The target is a putative Fis-like DNA-binding protein from Pseudomonadota.

Target sequence: MTPTLDETATMIVDVPANVSSQSLRNSVRESLRQYFIRLEGQTPINLYEMVLAEVEQPMLEMVLQYTGQNQSKAAKILGISRGTLRKKMAQYDLFKRAND

Starting nanobody, numbered sequentially along the chain: QVQLVESGGGVVQTGDSLMLSCTVSGHSISNSIAGWFRQTPRKQREFVAAIVGAKGSTIYGNSVKGRFTVSRDNAKNMVYLRMNSLKPEDTAVYFCAVPARPGPGYLFAEGYAYWGQGTQVTVSS

Modelled complex:
């Protein structure tokens, strides 16, 4: 098992342990707010696709885990076709874990 | 395993040019990100340049913009940093780095998972 602790710690806003559950929307907003503060005027490239991938990949991983790697059930939960799911799994190299 | 090895450092005069190379093994750079950072003994690593994505778009730190050029050779899996018009302020250990996966943090040292051991560049006045 490889811990993924603090992969981009300075870009992620720490949420105090005593705070009520934070919505996914707010978590993304806070992470990006800190990201933009740290840029200090630099202009990143490819931000749209990179931010979407940061959210999309863990979503696919967690839904696949929830269904026990059942792609048909995962696709139904996600509201996309199995073909679309498989394309995204190839994009993120998720087949190696799924052993499809 | 991912391994990065920098080469090409040395002692040069103000105004000289130098090219650094970075050989990357165990990780493909062709559709990903490779970055250059530098460090002096009492400071944090400073972003120098990165080459990003399949198109090989480049981005530079403000202190080197216009003087340094980052490039890569996808077939050899190598990254280069050509440094022109060198100044004493460019004296540092230079590191190449790659992230575990592409992501928006490539302008920050914390966005990189794998690092070379560094190569010294010293610019005499």
């Amino acid at each position: 098992m490889t811990p993924t602790l603090d992969e981009t710690a300075t870009m992620i806003v720490d949420v105090p342990a005593n705070v009520s559950s934070q919505s996914l929307r707010n978590s993304v907003r806070e992470s990006l707010r800190q990201y933009f503060i740290r840029l200090e005027g630099q202009t990143p490239i490819n931000l749209y696709e990179m931010v979407l991938a940061e959210v999309e990949q863990p979503m696919l991983e967690m839904v696949l885990q929830y269904t026990g790697q059942n792609q048909s059930k995962a696709a139904k939960i996600l509201g996309i076709s199995r073909g679309t799911l498989r394309k995204k799994m190839a994009q993120y190299d998720l087949f190696k874990r799924a052993n499809d | 395993q991912v391994q990065l090895v920098e080469s090409g450092g040395g002692v040069v005069q103000t105004g000289d040019s130098l090219m650094l190379s970075c050989t990357v093994s165990g990780h493909s750079i062709s559709n990903s990100i490779a970055g250059w950072f530098r460090q002096t003994p009492r400071k944090q690593r400073e972003f120098v340049a990165a080459i990003v994505g399949a198109k090989g778009s480049t981005i530079y730190g403000n202190s080197v913009k216009g003087r340094f050029t980052v490039s890569r050779d996808n077939a050899k899996n190598m990254v280069y940093l050509r440094m022109n018009s060198l100044k004493p302020e460019d004296t540092a250990v230079y590191f190449c780095a790659v992230p575990a996966r592409p992501g928006p943090g490539y302008l920050f040292a914390e966005g990189y998972a794998y690092w070379g051991q560094g190569t010294q560049v010293t610019v005499s006045s």

Every structure and outcome here was computed, and none rests on a binding measurement.

For the binder substitution proline 104 to isoleucine, the predicted binding verdict was unfavorable. Pro104, in the CDR3 loop, had rested against the target's Tyr35, Met50 and Glu54, with a backbone hydrogen bond to Tyr35. The mutant could not be placed reliably on the target. Proline's compact ring restricts the backbone and may have held the loop in a shape that fitted there.

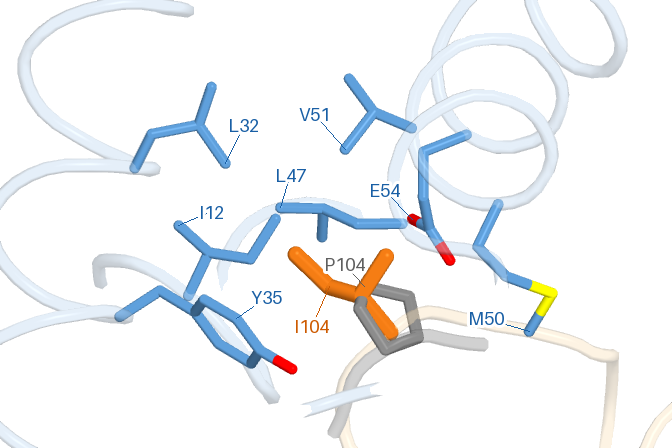
Proline 104 to isoleucine near Tyr35, Met50 and Glu54, with the old side chain gray, the new one orange and target residues blue. Only one of the repeated predictions is pictured each time, with dashes for its possible hydrogen bonds; the text goes by what most predictions agree on, which may be fewer bonds.

Per the model, serine 57 to asparagine with phenylalanine 108 to isoleucine probably lowered affinity. Ser57, in CDR2, had only grazed the target's Ile45, whereas Phe108, in CDR3, had lain against Met11, Tyr35, Arg38 and Leu39. No dependable binding arrangement emerged. Losing the broad aromatic ring was a plausible cause, though the pair left that unproven.

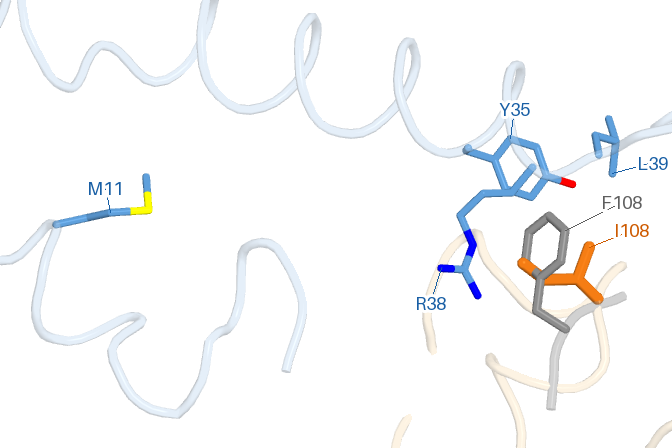
Phenylalanine 108 to isoleucine, with target Met11, Tyr35, Arg38 and Leu39.

With valine 52 to methionine and proline 104 to aspartate, the binder was predicted to bind less avidly, and its placement became uncertain. Val52, in CDR2, had touched the target's Ile45. Methionine may have been too long there, or aspartate's charge may have been unwelcome near the target's Glu54.

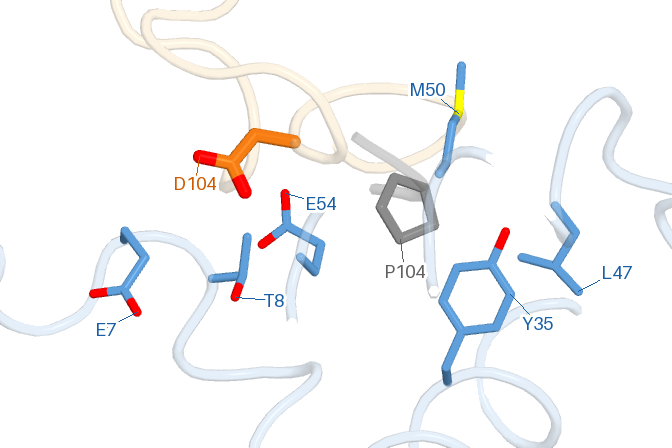
Proline 104 to aspartate, overlaid on the earlier pose near target Tyr35, Met50 and Glu54.

With leucine 107 to tyrosine, the modelled complex seemed more loosely bound. Leu107, in CDR3, had leaned on Gln42 and Pro44 in a target loop. The mutant settled into no convincing position, perhaps because that loop accommodated leucine more easily than a long, rigid ring.

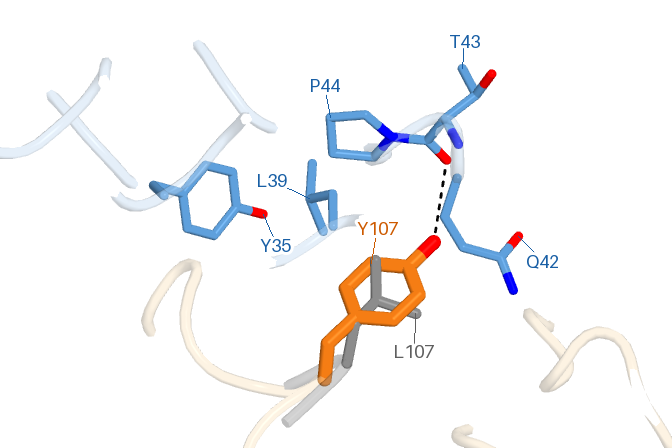
Leucine 107 to tyrosine, with target Leu39, Gln42 and Pro44.

The mutant combining glycine 105 to tyrosine with phenylalanine 108 to tryptophan was predicted to bind more tightly than the starting design, and it became the running best. Gly105 had scarcely reached the target's Met11 and Tyr35, but Tyr105 lay against Tyr35. Trp108 kept the contacts with Tyr35, Arg38 and Leu39 while giving up Met11, and the binder's Tyr106 lost touch with Pro44. More aromatic surface around Tyr35 probably outweighed those losses, although neither substitution could be credited alone.

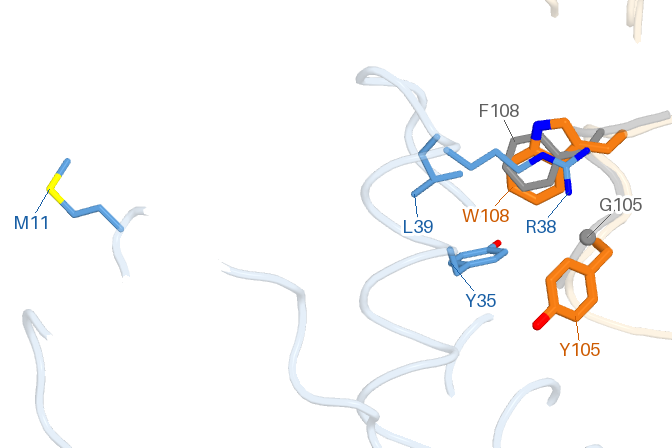
Glycine 105 to tyrosine and phenylalanine 108 to tryptophan, with target Met11, Tyr35, Arg38 and Leu39.

For serine 57 to asparagine with glutamate 110 to aspartate, the computed verdict was favorable, and both were carried forward. Asn57 replaced serine's glancing contact with a hydrogen bond to the target's Asn46. The shorter Asp110, in CDR3, preserved the salt bridge to Arg38, while the binder's Arg101 lost a hydrogen bond to the target's Gln57. The new amide pairing may have helped, and it suggested that asparagine had not been the problem when combined with Ile108.

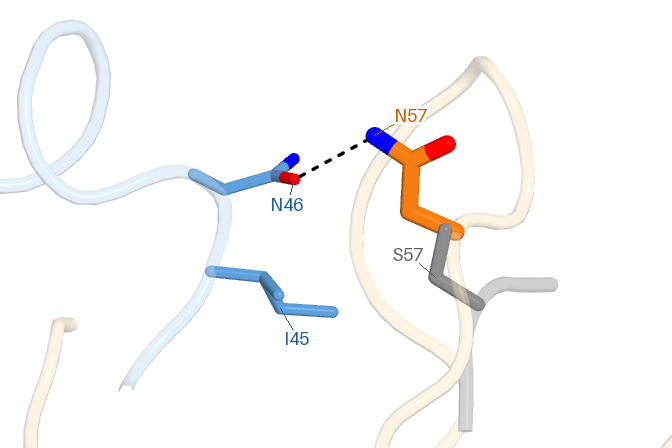
Serine 57 to asparagine, with target Ile45 and Asn46.

According to the model, proline 102 to leucine probably boosted affinity, and this mutant became the running best. Pro102, in CDR3, had merely brushed the target's Glu54. Leucine nestled against Met50, Ala53 and Tyr92, so the gain likely came from covering a nonpolar patch on the target's helices that proline had left unused.

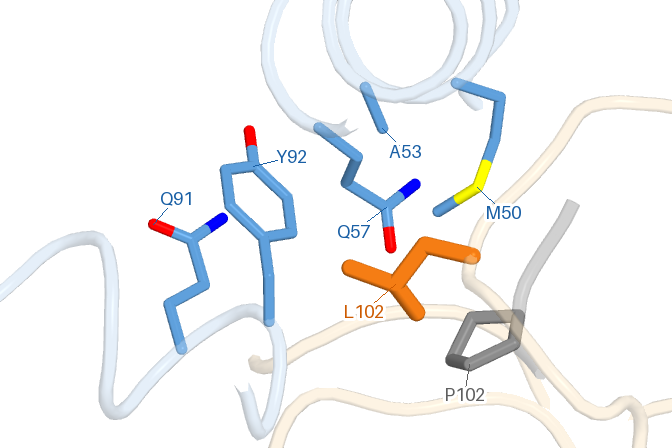
Proline 102 to leucine, with target Met50, Ala53 and Tyr92.

With tyrosine 105 to phenylalanine and tyrosine 106 to phenylalanine, the binder was expected to bind far less avidly. Tyr105 had contacted the target's Tyr35, and Tyr106 had both touched Ile45 and hydrogen-bonded to its backbone. The binder now sat differently, with Phe105 against Ser31, Val51 and Glu54, and Phe106 against Gln34, Tyr35 and Arg38. Only the hydroxyl groups had been removed, so at least one apparently helped fix the binder's orientation.

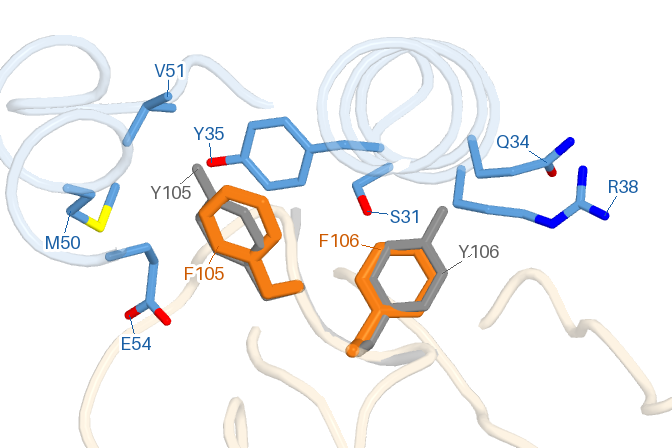
Tyrosines 105 and 106 to phenylalanine, with the old binder overlaid on the new pose near target Ser31, Tyr35, Arg38 and Glu54.

With isoleucine 59 to proline and proline 104 to arginine, the predicted complex seemed much more loosely bound and had no trustworthy geometry. Ile59, in CDR2, had rested on the target's Ile45. Proline could have distorted the binder's backbone there, while arginine may have been too bulky for Pro104's place between the target's Tyr35 and Met50.

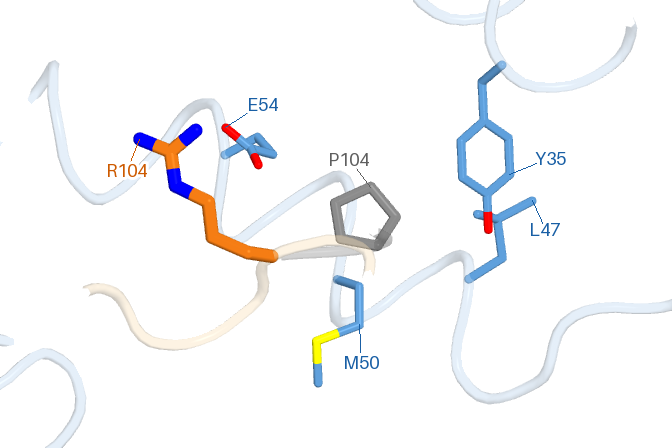
Proline 104 to arginine, overlaid on the earlier pose near target Tyr35, Met50 and Glu54.

The mutant carrying leucine 102 to isoleucine and tyrosine 106 to histidine was predicted to bind far less tightly than the running best. Ile102 retained the target's Met50, Ala53 and Tyr92 and added a backbone hydrogen bond to Gln57. His106, however, only skimmed Ile45 and Met50 and lacked tyrosine's hydrogen bond. That made the shorter histidine the likelier culprit.

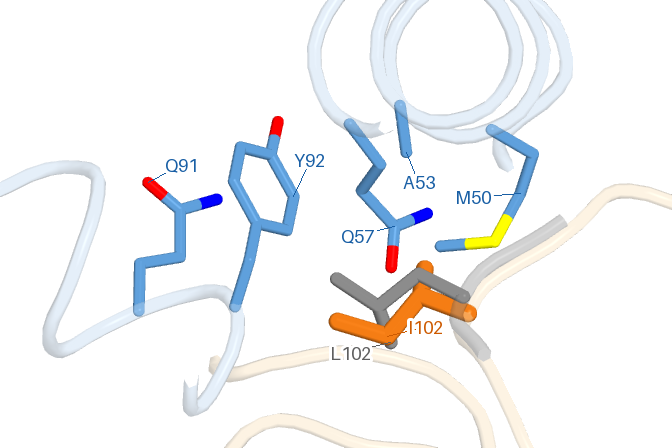
Leucine 102 to isoleucine, with target Met50, Ala53, Gln57 and Tyr92.

For isoleucine 33 to phenylalanine with isoleucine 59 to leucine, the modelled verdict was unfavorable. Residue 33, in CDR1, still touched the target's Met50, and residue 59 still touched Ile45. The unchanged contacts did not explain the decline.

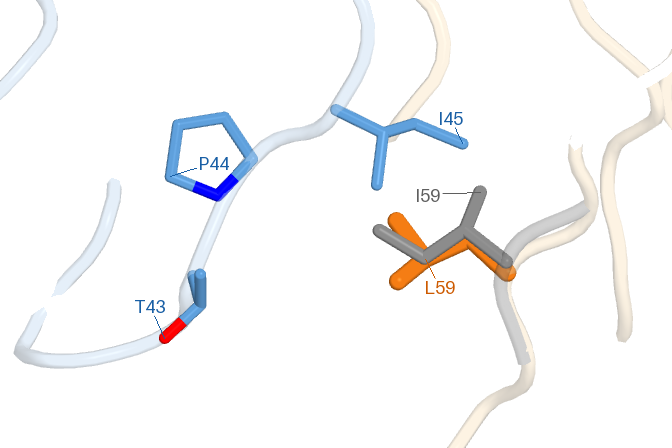
Isoleucine 59 to leucine, with target Thr43, Pro44 and Ile45.

Per the model, tyrosine 106 to serine probably lowered affinity sharply, and the binder's position could no longer be assigned with confidence. This substitution tested position 106 alone. Serine kept a hydroxyl but presumably could neither reach the backbone of the target's Ile45 nor cover its side chain. Together with the phenylalanine and histidine mutants, this suggested that the site needed both the ring and a hydroxyl at its tip.

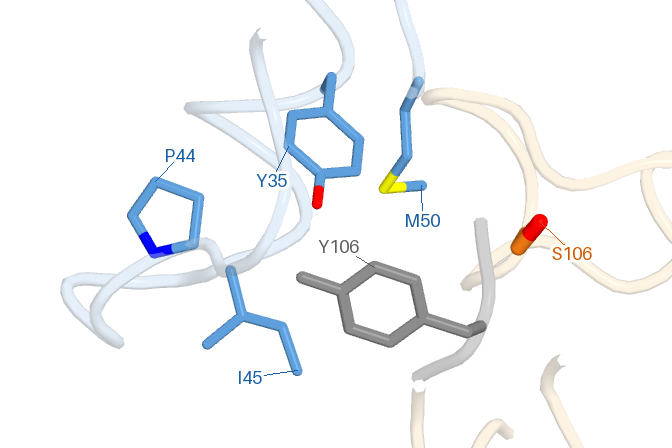
Tyrosine 106 to serine, with target Pro44, Ile45 and Met50.

With valine 52 to aspartate, the binder was predicted to bind much less avidly. Valine had lain against the target's Ile45 and Asn46, whereas aspartate hydrogen-bonded to Asn46 and left Ile45. Elsewhere, the binder's Lys55 gained a salt bridge to Glu49, Asn57 met Ile45 and Tyr106 met Pro44, but Leu102 lost Tyr92. The added contacts apparently could not repay the cost of placing a charge beside a nonpolar surface.

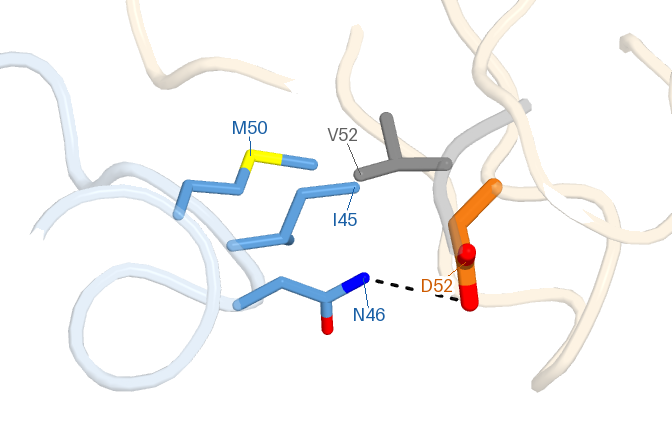
Valine 52 to aspartate, with target Ile45, Asn46 and Met50.

With leucine 102 to asparagine and tyrosine 106 to lysine, the computed complex seemed far looser, with no reliable placement. Asparagine put a polar amide where leucine had covered the target's Met50, Ala53 and Tyr92, and lysine removed the ring that had met Ile45. Either could have been enough.

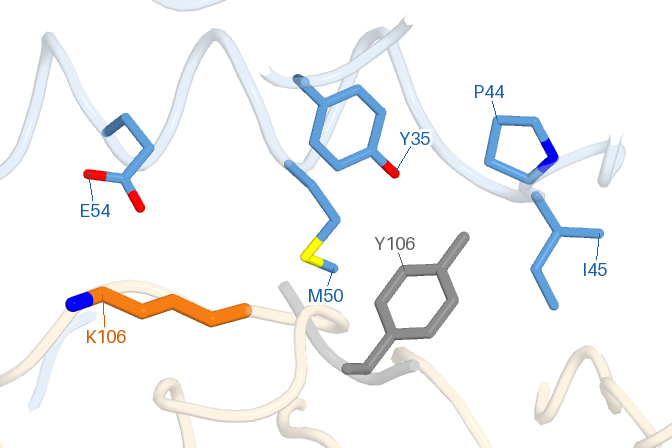
Tyrosine 106 to lysine, overlaid on the earlier pose near target Pro44, Ile45 and Met50.

The mutant pairing isoleucine 59 to leucine with leucine 102 to arginine was expected to bind far less tightly than the running best. Leu59 stayed on the target's Ile45. Arg102 formed a salt bridge with Glu49 and still touched Met50, but abandoned Ala53 and Tyr92. An exposed charge pair was probably a poor trade for nonpolar burial, though Leu59 may also have contributed.

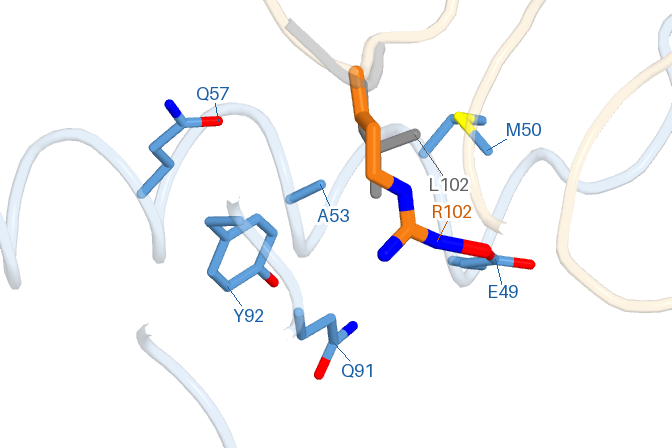
Leucine 102 to arginine, with target Glu49, Met50, Ala53 and Tyr92.

For isoleucine 59 to alanine, the predicted verdict was unfavorable. Alanine still reached the target's Ile45, and the binder's Leu107 picked up Pro44. A lone methyl group probably covered Ile45 less fully than isoleucine had, even though the contact survived.

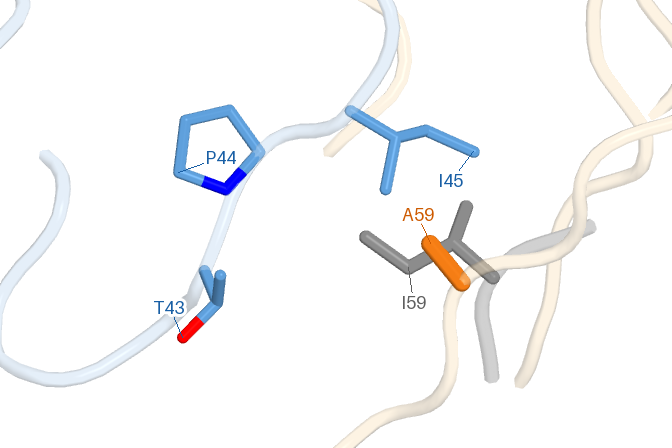
Isoleucine 59 to alanine, with target Thr43, Pro44 and Ile45.

In the model, glycine 26 to alanine with asparagine 57 to histidine probably reduced affinity. Residue 26, in CDR1, had no lasting contact with the target in either form. His57 kept the hydrogen bond to the target's Asn46, and the binder's Ile59 gained Pro44. These contacts offered no clear reason for the result.

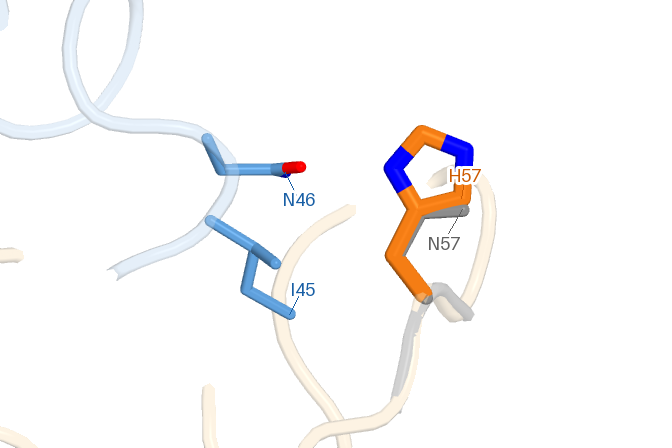
Asparagine 57 to histidine, with target Ile45 and Asn46.

With tryptophan 108 to tyrosine, the binder was predicted to bind less avidly. Tryptophan had spread across the target's Tyr35, Arg38 and Leu39. Tyrosine hydrogen-bonded to the backbone of Arg38 and Leu39 but lay against Arg38 alone. Broad ring contact seemed to matter more here than extra hydrogen bonds, consistent with the isoleucine mutant.

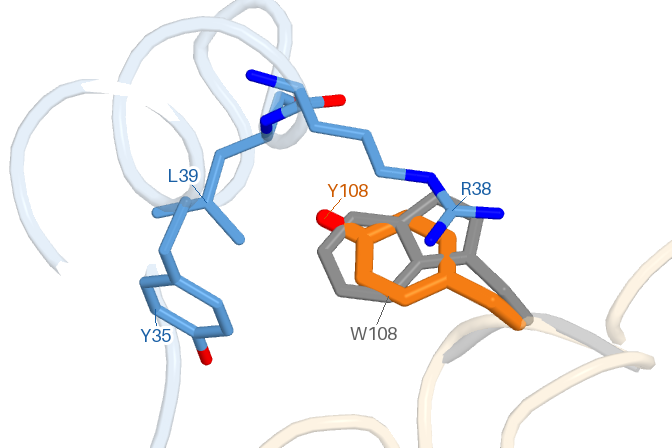
Tryptophan 108 to tyrosine, with target Tyr35, Arg38 and Leu39.

With leucine 102 to asparagine and glycine 103 to methionine, the modelled complex seemed much more loosely bound and took no dependable shape. Gly103 had only grazed the target's Met50 and Glu54. Methionine may have crowded them or constrained the loop, while asparagine again removed leucine's nonpolar cover of Met50, Ala53 and Tyr92.

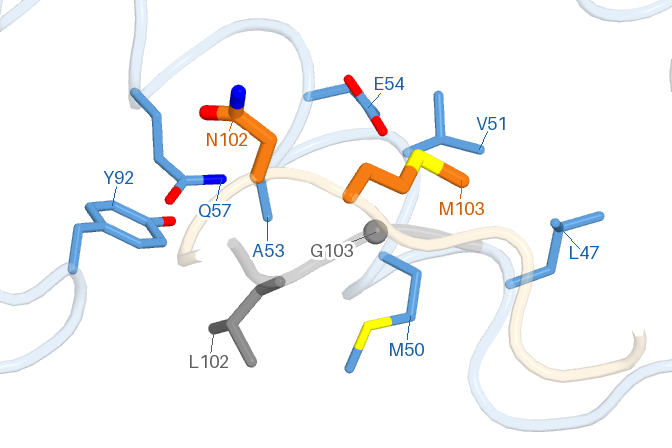
Leucine 102 to asparagine and glycine 103 to methionine, overlaid on the earlier pose near target Met50, Ala53, Glu54 and Tyr92.

The best design overall was the mutant that introduced Leu102, which also carried Asn57, Tyr105, Trp108 and Asp110. It was predicted to bind far better than the starting nanobody, with moderate confidence in the interface.

Final sequence: QVQLVESGGGVVQTGDSLMLSCTVSGHSISNSIAGWFRQTPRKQREFVAAIVGAKGNTIYGNSVKGRFTVSRDNAKNMVYLRMNSLKPEDTAVYFCAVPARLGPYYLWADGYAYWGQGTQVTVSS

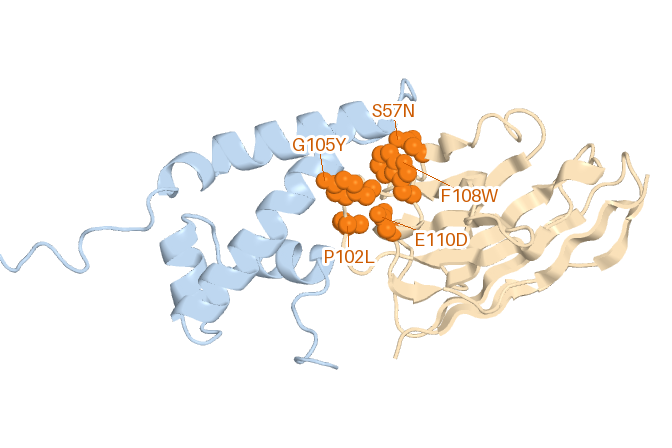
The final complex, with the target pale blue, the binder pale orange and side chains that differ from the start as orange spheres.

The predictions favored a binder whose CDR3 covered the target's nonpolar surfaces. That meant leucine at 102 against Met50, Ala53 and Tyr92, proline at 104 between Tyr35 and Met50, and large aromatics at 105 and 108 around Tyr35, Arg38 and Leu39. Tyrosine at 106 supplied both ring contact and a backbone hydrogen bond to the target's Ile45. Branched nonpolar residues at binder positions 33, 52, 59 and 107 met Met50, Ile45 and Gln42. The binder's polar groups completed the interface, with Asn57 bonding to the target's Asn46, Asp110 pairing with Arg38, and Arg101 with Glu61 in place of its original partner, Glu54.

The predictions disfavored replacing the binder's Pro104 or Tyr106, shrinking residues 59 or 108, and putting a tyrosine at 107. Mutants with a charge at 52, or a polar or charged side chain at 102, fared especially poorly. On this target, a new hydrogen bond or salt bridge was generally not predicted to make up for lost nonpolar contact.